# Editing an antibody against the WDR59 RWD domain

The antibody Fv studied here covers a patch on the RWD domain of human WDR59, a GATOR2 complex protein. This surface runs from a set of strands, across neighbouring loops, to the start of a helix.

Target sequence: QEFSLINVQIRNVNVEMDAADRSCTVSVHCSNHRVKMLVKFPAQYPNNAAPSFQFINPTTITSTMKAKLLKILKDTALQKVKRGQSCLEPCLRQLVSCLESF

Starting design: VH: QVQLQQSGPRLVRPSQTLSLTCAISGDSVKSSKVSWSWIRQSPSRGLEWLGRTYYVTKWLNDYAVSVKSRITVNPDTSRNQFTLQLNSVTPEDTALYYCARAPIDDFVSDDDKTYWGQGTLVTVSS VL: QSALTQPASVSGSPGQSITISCTGTSSDVIFLDVMSWYQQHPDKAPKVLLYEVSKRPSGVSSRFSGSKSGNTASLTISGLQAEDQADYHCSSIDFSPPPVFGGGTKLTVL

A model of the two together, with the target as the first chain:
């Protein structure tokens, strides 16, 4: 299944889709933090198959904060994909919210 | 145990391309969660990160703004190595060049994931 | 020009404690929570002493400690020994992927 990142429009987020790779690169530019993540979508997404999230740049946040954020993103994605729903927008909103609170 | 062995010419003329190679043993250049960087060191600038290559689901590169127009870092999976090409060099590119292995999402960690090559002094001079 | 400023040199006698500072030099934000320190002996590659301000990798002596206050991070070496004579570099991340390094500090043990 091809993914469609139908113009996710969240303030301070840039998403670059790679449909052939079934992935996207997410860049977040908050006043306090900047991160870049690779999101890889499994073939069955969104049907009970969550994407994986990986930081791909040396980040402005500590390893403890990265671990907490990855857990939050995984849990958010699982709630959506267990219901067969896409998870990218809610995950990216969580990402921004967490980074702004750090 | 991971080891990085550097090779390449020690003298390069201005306007030419500086090319260096870093051979990897004890790991794969395509290994996940690590990246392969070039760093240089000179008396006037100290340590300066130049760029990297890494594989997640595809090959990606990041380059320092100061050299982005002149630099290429390429993996070579068949020889398990990665290379630096720096075009149009000037005497200001004279430095001790290091290759390094580091985590993709951090440059330093508390484990054994950060390794440096032995260094190659490159002089750019007529 | 480095975004991180270190003193060019410091000196101390065996058994003393010394501190090396590393200060952000511009209005650009340097994220000190991810500050690292490296030790470099002549003709050798840098070696990590501290990361995330004060964490020591396995095998690094507790004589090396780190702290931060405001836009300055500090490396403290207690009980100076002759082998501590080396160059010391601080490093952090700004809003881009590359590490940013300080200019380095030469420590002389008298």
């Amino acid at each position: 299944q091809e993914f469609s990142l139908i113009n996710v429009q969240i303030r301070n987020v840039n998403v670059e889709m790679d449909a052939a790779d079934r992935s996207c690169t997410v860049s977040v530019h908050c006043s306090n933090h900047r991160v870049k993540m690779l999101v890889k979508f499994p073939a069955q997404y969104p049907n009970n198959a969550a994407p994986s999230f990986q930081f791909i740049n040396p980040t402005t946040i500590t390893s403890t904060m990265k671990a907490k954020l990855l857990k939050i993103l995984k849990d958010t994605a699982l709630q959506k994909v267990k219901r067969g729903q896409s998870c990218l927008e809610p995950c990216l909103r969580q990402l921004v919210s967490c980074l702004e609170s750090f | 145990q991971v080891q990085l062995q550097q090779s390449g010419p020690r003298l390069v003329r201005p306007s030419q391309t500086l090319s260096l190679t870093c051979a990897i043993s004890g790991d794969s250049v395509k290994s996940s969660k690590v990246s392969w960087s070039w760093i240089r060191q000179s008396p006037s600038r100290g340590l300066e990160w130049l760029g990297r290559t890494y594989y997640v689901t595809k090959w990606l590169n990041d380059y320092a703004v100061s050299v982005k127009s002149r630099i290429t870092v390429n993996p070579d999976t068949s020889r398990n190595q990665f290379t630096l090409q720096l075009n149009s060099v000037t005497p200001e590119d004279t430095a001790l060049y290091y290759c390094a292995r580091a985590p993709i999402d951090d440059f330093v960690s508390d484990d054994d994931k950060t390794y440096w090559g032995q260094g190659t002094l490159v002089t750019v001079s007529s | 020009q480095s975004a991180l400023t270190q003193p060019a040199s410091v000196s101390g006698s065996p058994g003393q404690s010394i501190t090396i500072s590393c200060t952000g030099t511009s209005s650009d934000v340097i994220f000190l929570d991810v500050m690292s320190w490296y030790q470099q002996h002549p003709d050798k590659a840098p070696k990590v002493l501290l990361y995330e301000v004060s964490k020591r990798p396995s095998g690094v002596s507790s004589r090396f400690s780190g702290s931060k206050s405001g836009n300055t991070a500090s490396l403290t070496i207690s009980g100076l020994q002759a082998e501590d004579q080396a160059d010391y570099h601080c490093s952090s991340i700004d809003f881009s992927p590359p590490p940013v390094f300080g200019g380095g500090t030469k420590l002389t043990v008298l």

All structures and binding effects here are computed rather than measured, so they may be mistaken. The prefixes H: and L: mark the antibody's heavy and light chains, and target residues have none. Numbering is sequential along each chain.

Initially, CDR-H2 meets the strand side around D18, L38 and K40, and CDR-H3 reaches F55, I56 and K66. The light chain covers N32, R34 and the stretch from P58 to S63. Each mutant is built from and compared with the template, meaning the best design so far.

## 1. H:K30→S

With H:K30→S, predicted affinity is maintained. Neither lysine nor serine holds a steady target contact from this CDR-H1 position, which may be why losing the charge matters little. The template keeps lysine.

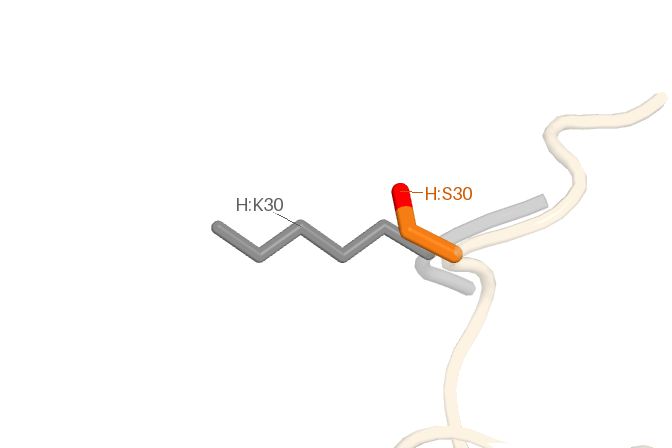
H:K30→S, old side chain gray and new orange, with no target residue (blue in other close-ups) near enough to draw. These views use one predicted model apiece and draw its polar contacts as dashes; a bond that most other predictions lack is treated as absent in the text.

## 2. L:P97→L

Modelled with the target, L:P97→L seems no different as a binder. The CDR-L3 proline only grazes N57 and P58. Leucine rests against R34, but L:F95 loses its packing there, suggesting an even trade. Proline stays.

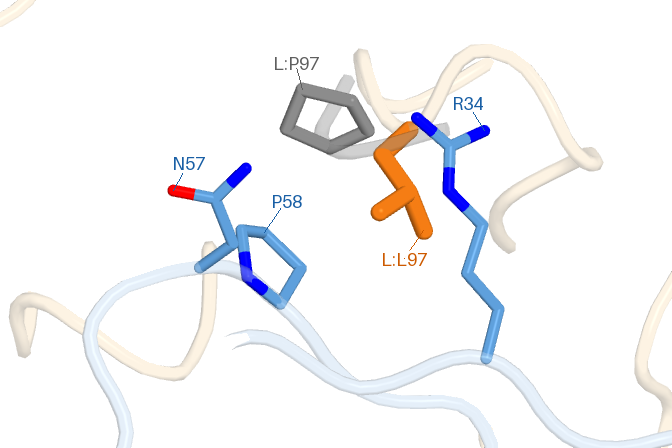
L:P97→L beside target R34, N57 and P58.

## 3. L:F95→W

The predicted interface of L:F95→W is about as good as the template's. In CDR-L3, phenylalanine lies against R34, whereas tryptophan touches H29 and makes a backbone hydrogen bond to R34. The larger ring brings no apparent net benefit and is not kept.

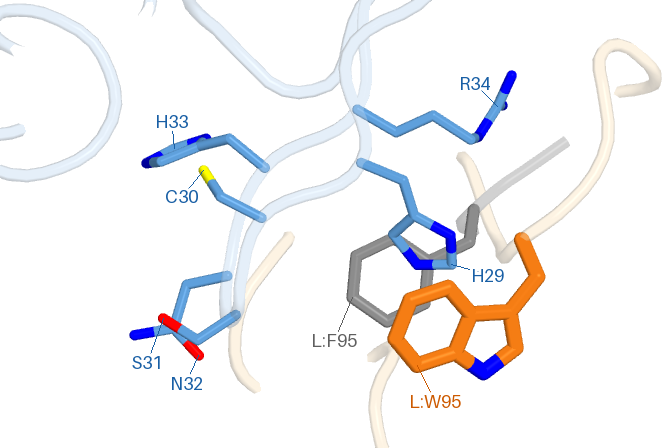
L:F95→W with target H29 through R34.

## 4. H:I104→L

The expected effect of H:I104→L on affinity is slightly beneficial. Both CDR-H3 side chains sit against I56, but leucine branches farther from the backbone and may fit this hydrophobic neighbour more comfortably. Elsewhere, L:V34 and L:I93 gain contact with T60, while H:Y54 loses its hydrogen bond to the I56 backbone. This mutant becomes the template.

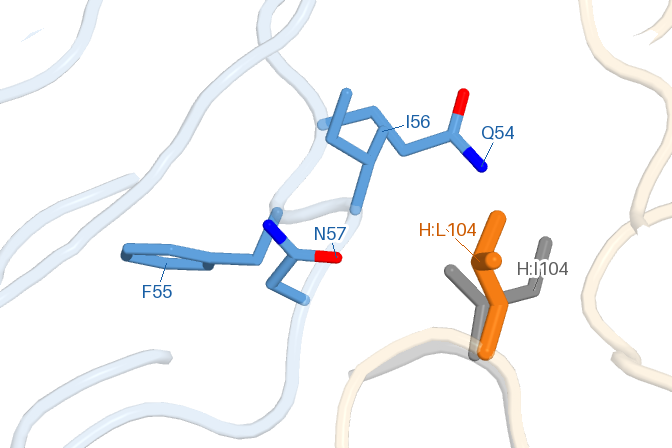
H:I104→L with target Q54, F55, I56 and N57.

## 5. L:P97→L

On the new template, L:P97→L is predicted to bind about equally well. Proline now leans on N57, while leucine merely brushes R34 and P58. The position appears to accept either residue, and proline remains.

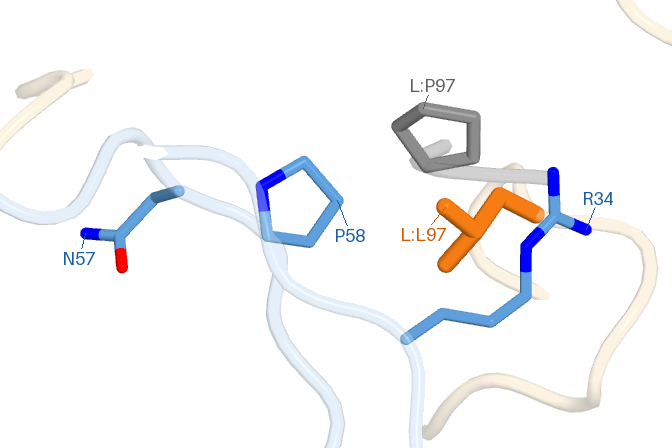
L:P97→L near target R34, N57 and P58.

## 6. L:F31→I

In L:F31→I, the modelled interaction is preserved. The CDR-L1 ring lies against H33 and T60, whereas isoleucine finds no lasting partner. New links to K36, a hydrogen bond from H:Y54 and a salt bridge from H:D62, may compensate. The template retains phenylalanine.

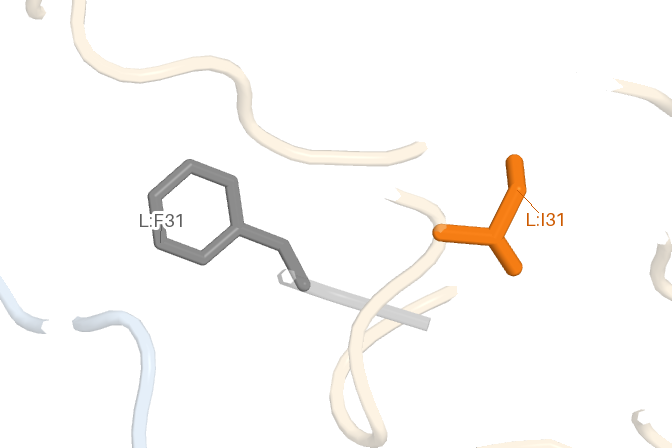
L:F31→I, with the old binder overlaid on the new pose and no target residue close enough to draw.

## 7. H:L104→N

With H:L104→N, predicted affinity worsens. Leucine's packing against I56 gives way to a hydrogen bond between backbones at N57, and H:D105 loses contact with F55. Since isoleucine and leucine both fare better, a hydrophobic side chain probably suits this spot more than a polar amide does. Leucine stays.

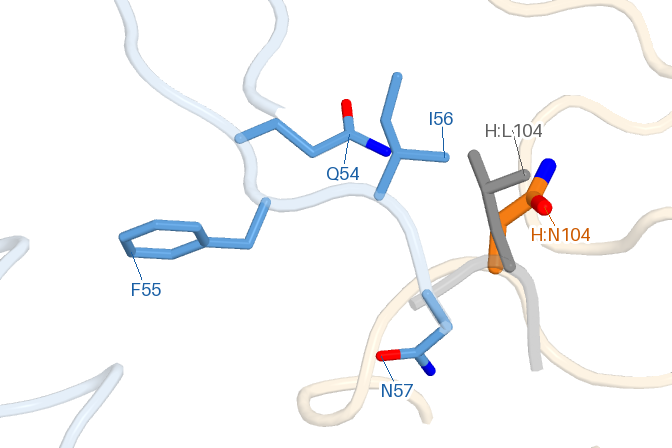
H:L104→N beside target Q54 through N57.

## 8. L:I30→L

Modelled in the complex, L:I30→L appears to bind much like the template. Neither isomer steadily engages the target from this CDR-L1 position. A salt bridge appears between H:D106 and K66 without an overall gain, and the edit is dropped.

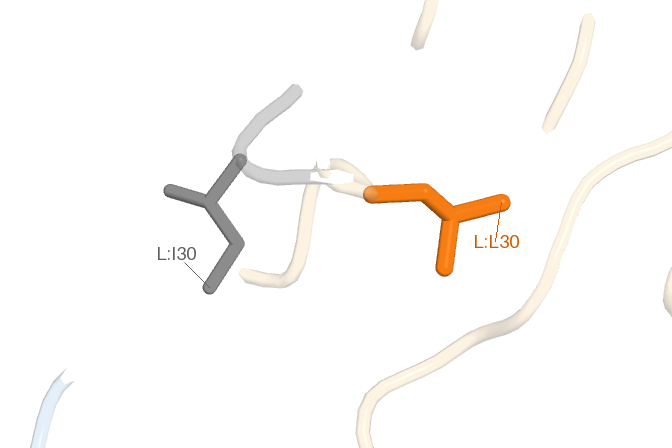
L:I30→L, with the old binder superimposed on the new pose and no target residue within drawing range.

## 9. L:D33→N

The predicted interface of L:D33→N is far worse than the template's. Both CDR-L1 residues only skim T62, so direct contacts do not explain the drop. Some heavy-chain contacts rearrange, and the negative charge might support the loop's shape or the binding orientation, but that is conjecture. Aspartate is retained.

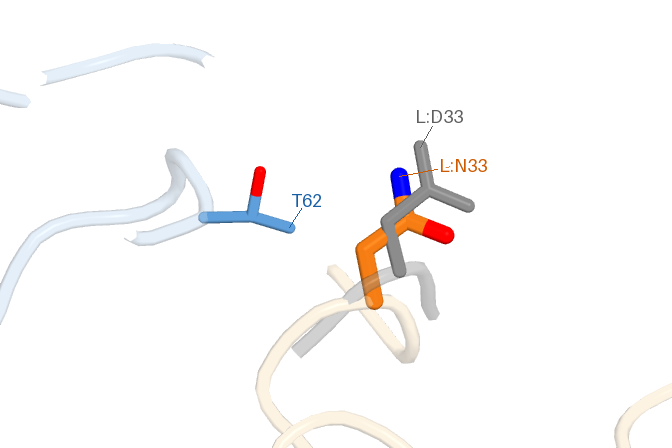
L:D33→N next to target T62.

## 10. L:F95→W

The expected effect of L:F95→W on this template is detrimental. Tryptophan keeps phenylalanine's packing and backbone hydrogen bond at R34 and spreads over H29, S31, N32 and H33. However, H:V56 leaves L38 and H:T57 loses its hydrogen bond to D21.

The same edit is neutral before H:I104→L, so room for the bulky ring may depend on how the whole antibody sits. Phenylalanine stays.

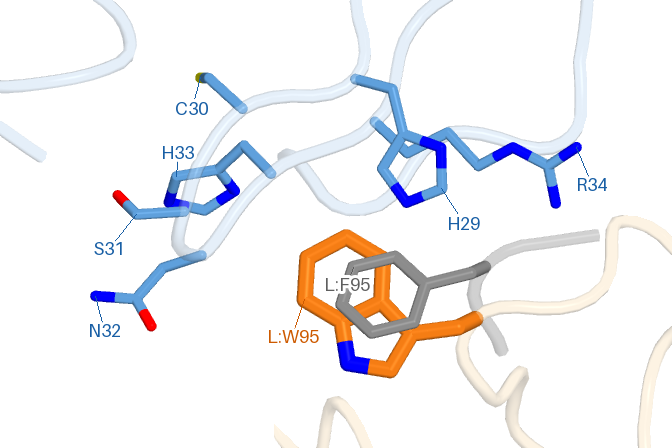
L:F95→W alongside target H29 through R34.

## 11. H:L60→R

H:L60→R is predicted to bind better. Leucine has no steady contact from this CDR-H2 position, but arginine forms a salt bridge with D21 and lies against L38. Its long aliphatic stem and positive tip plausibly suit a patch where a hydrophobic residue adjoins an acidic one. The gain comes even though H:R52 now sits near the like-charged K36. This mutant becomes the template.

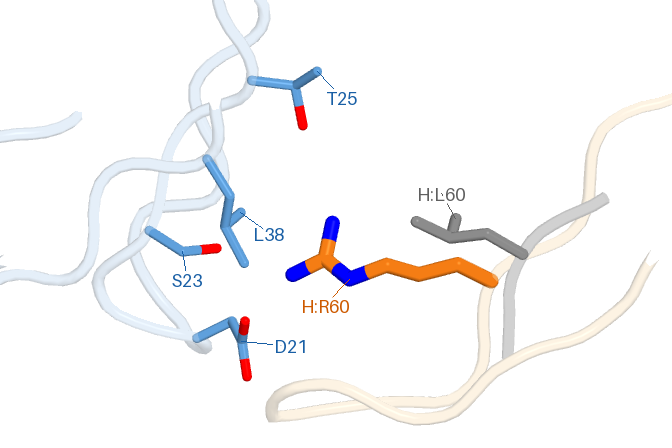
H:L60→R with target D21, S23, T25 and L38.

## 12. H:R52→I

In H:R52→I, computed binding is preserved. The CDR-H2 arginine hydrogen-bonds to the N57 backbone but lies close to K36, while isoleucine makes no stable contact. Losing a bond and relieving a repulsion may roughly cancel. Arginine remains.

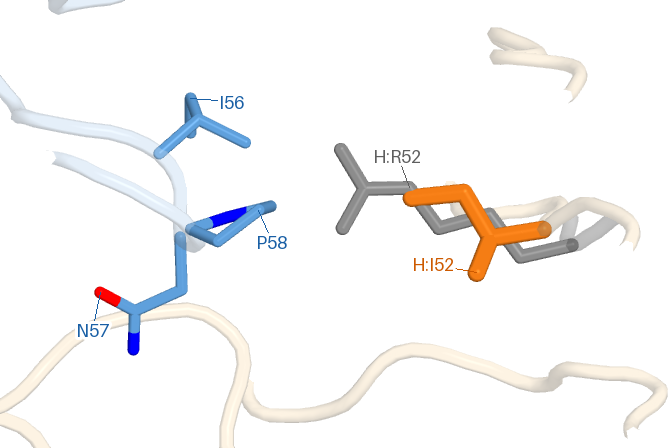
H:R52→I near target I56, N57 and P58.

## 13. L:V34→A

With L:V34→A, predicted affinity holds level. The CDR-L1 valine touches T60 and I61, while alanine reaches only T60. New contacts from L:I30 to N32 and R34 may offset that small loss. The template is unchanged.

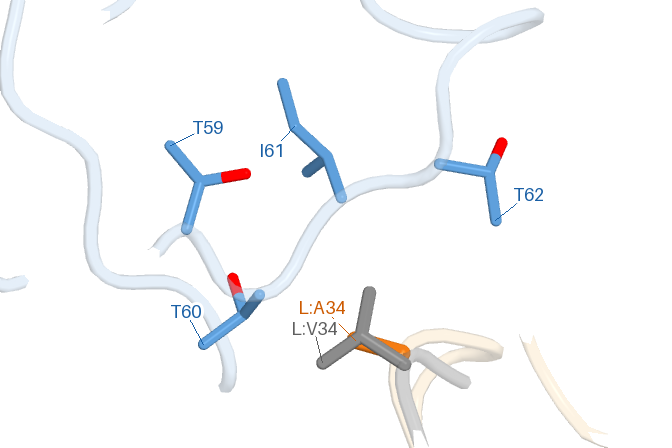
L:V34→A with target T59, T60, I61 and T62.

## 14. L:V34→Q

As modelled, L:V34→Q seems a slightly weaker binder. Glutamine keeps T60, adds T59 and exchanges valine's packing against I61 for a hydrogen bond to its backbone. Given that alanine is tolerated, fitting a longer polar side chain and stripping away its water may cost more than the bond returns. Valine stays.

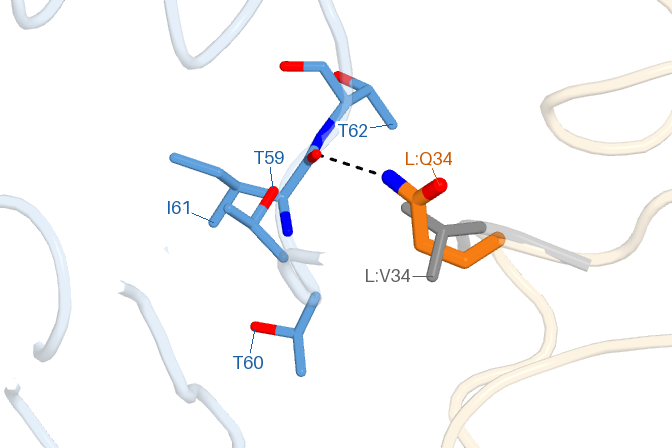
L:V34→Q beside target T59 through T62.

## 15. L:F95→Y

The predicted interface of L:F95→Y is slightly better than the template's. Phenylalanine packs against R34 and makes a backbone hydrogen bond to it, whereas tyrosine only grazes it, so local contacts do not explain the gain. A hydrogen bond gained between H:Y54 and K36 may contribute. The edit is kept.

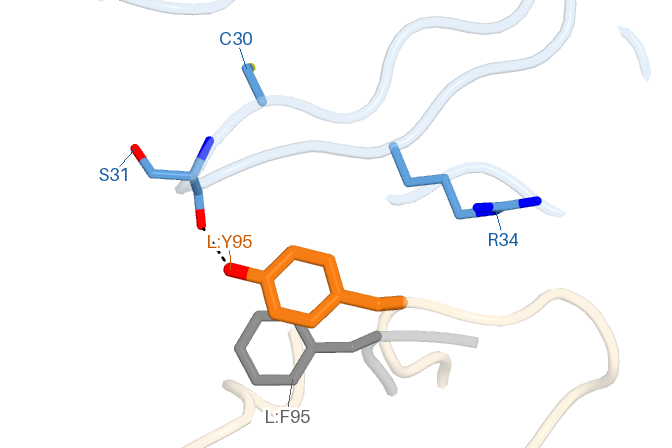
L:F95→Y with target C30, S31 and R34.

## What this target wants from a binder

The best design combines H:I104→L, H:L60→R and L:F95→Y. It is predicted to bind far better than the start, with a confidently modelled interface.

Final design: VH: QVQLQQSGPRLVRPSQTLSLTCAISGDSVKSSKVSWSWIRQSPSRGLEWLGRTYYVTKWRNDYAVSVKSRITVNPDTSRNQFTLQLNSVTPEDTALYYCARAPLDDFVSDDDKTYWGQGTLVTVSS VL: QSALTQPASVSGSPGQSITISCTGTSSDVIFLDVMSWYQQHPDKAPKVLLYEVSKRPSGVSSRFSGSKSGNTASLTISGLQAEDQADYHCSSIDYSPPPVFGGGTKLTVL

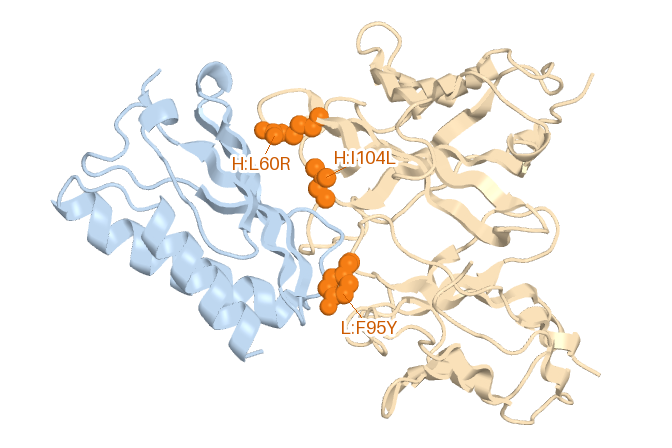
The final complex, target pale blue and binder pale orange, with side chains that differ from the start as orange spheres.

On the strand side, the predictions favor complementary charges. Arginine at H:60, reaching both D21 and L38, gives the clearest single gain. H:K58 pairs with D18 and H:D62 with K36, though neither is tested by an edit.

Near I56, they favor a hydrophobic residue at H:104, with leucine slightly ahead of isoleucine, although its steady contact in the final model is a backbone hydrogen bond with N57. L:F31, L:V34 and L:I93 gather around T60, where valine or alanine suits L:34. At the helix, two untested acidic residues complete the interface: L:E52 hydrogen-bonds to S63, and H:D106 pairs with K66. Near R34, tyrosine is narrowly preferred at L:95.

The predictions argue most strongly against replacing L:D33 with asparagine, despite its minimal contact. They also disfavor asparagine at H:104, tryptophan at L:95 once H:L104 is present and, mildly, glutamine at L:34. Those last two side chains touch more of the target than the ones they replace, so added contact alone is a poor guide to predicted binding.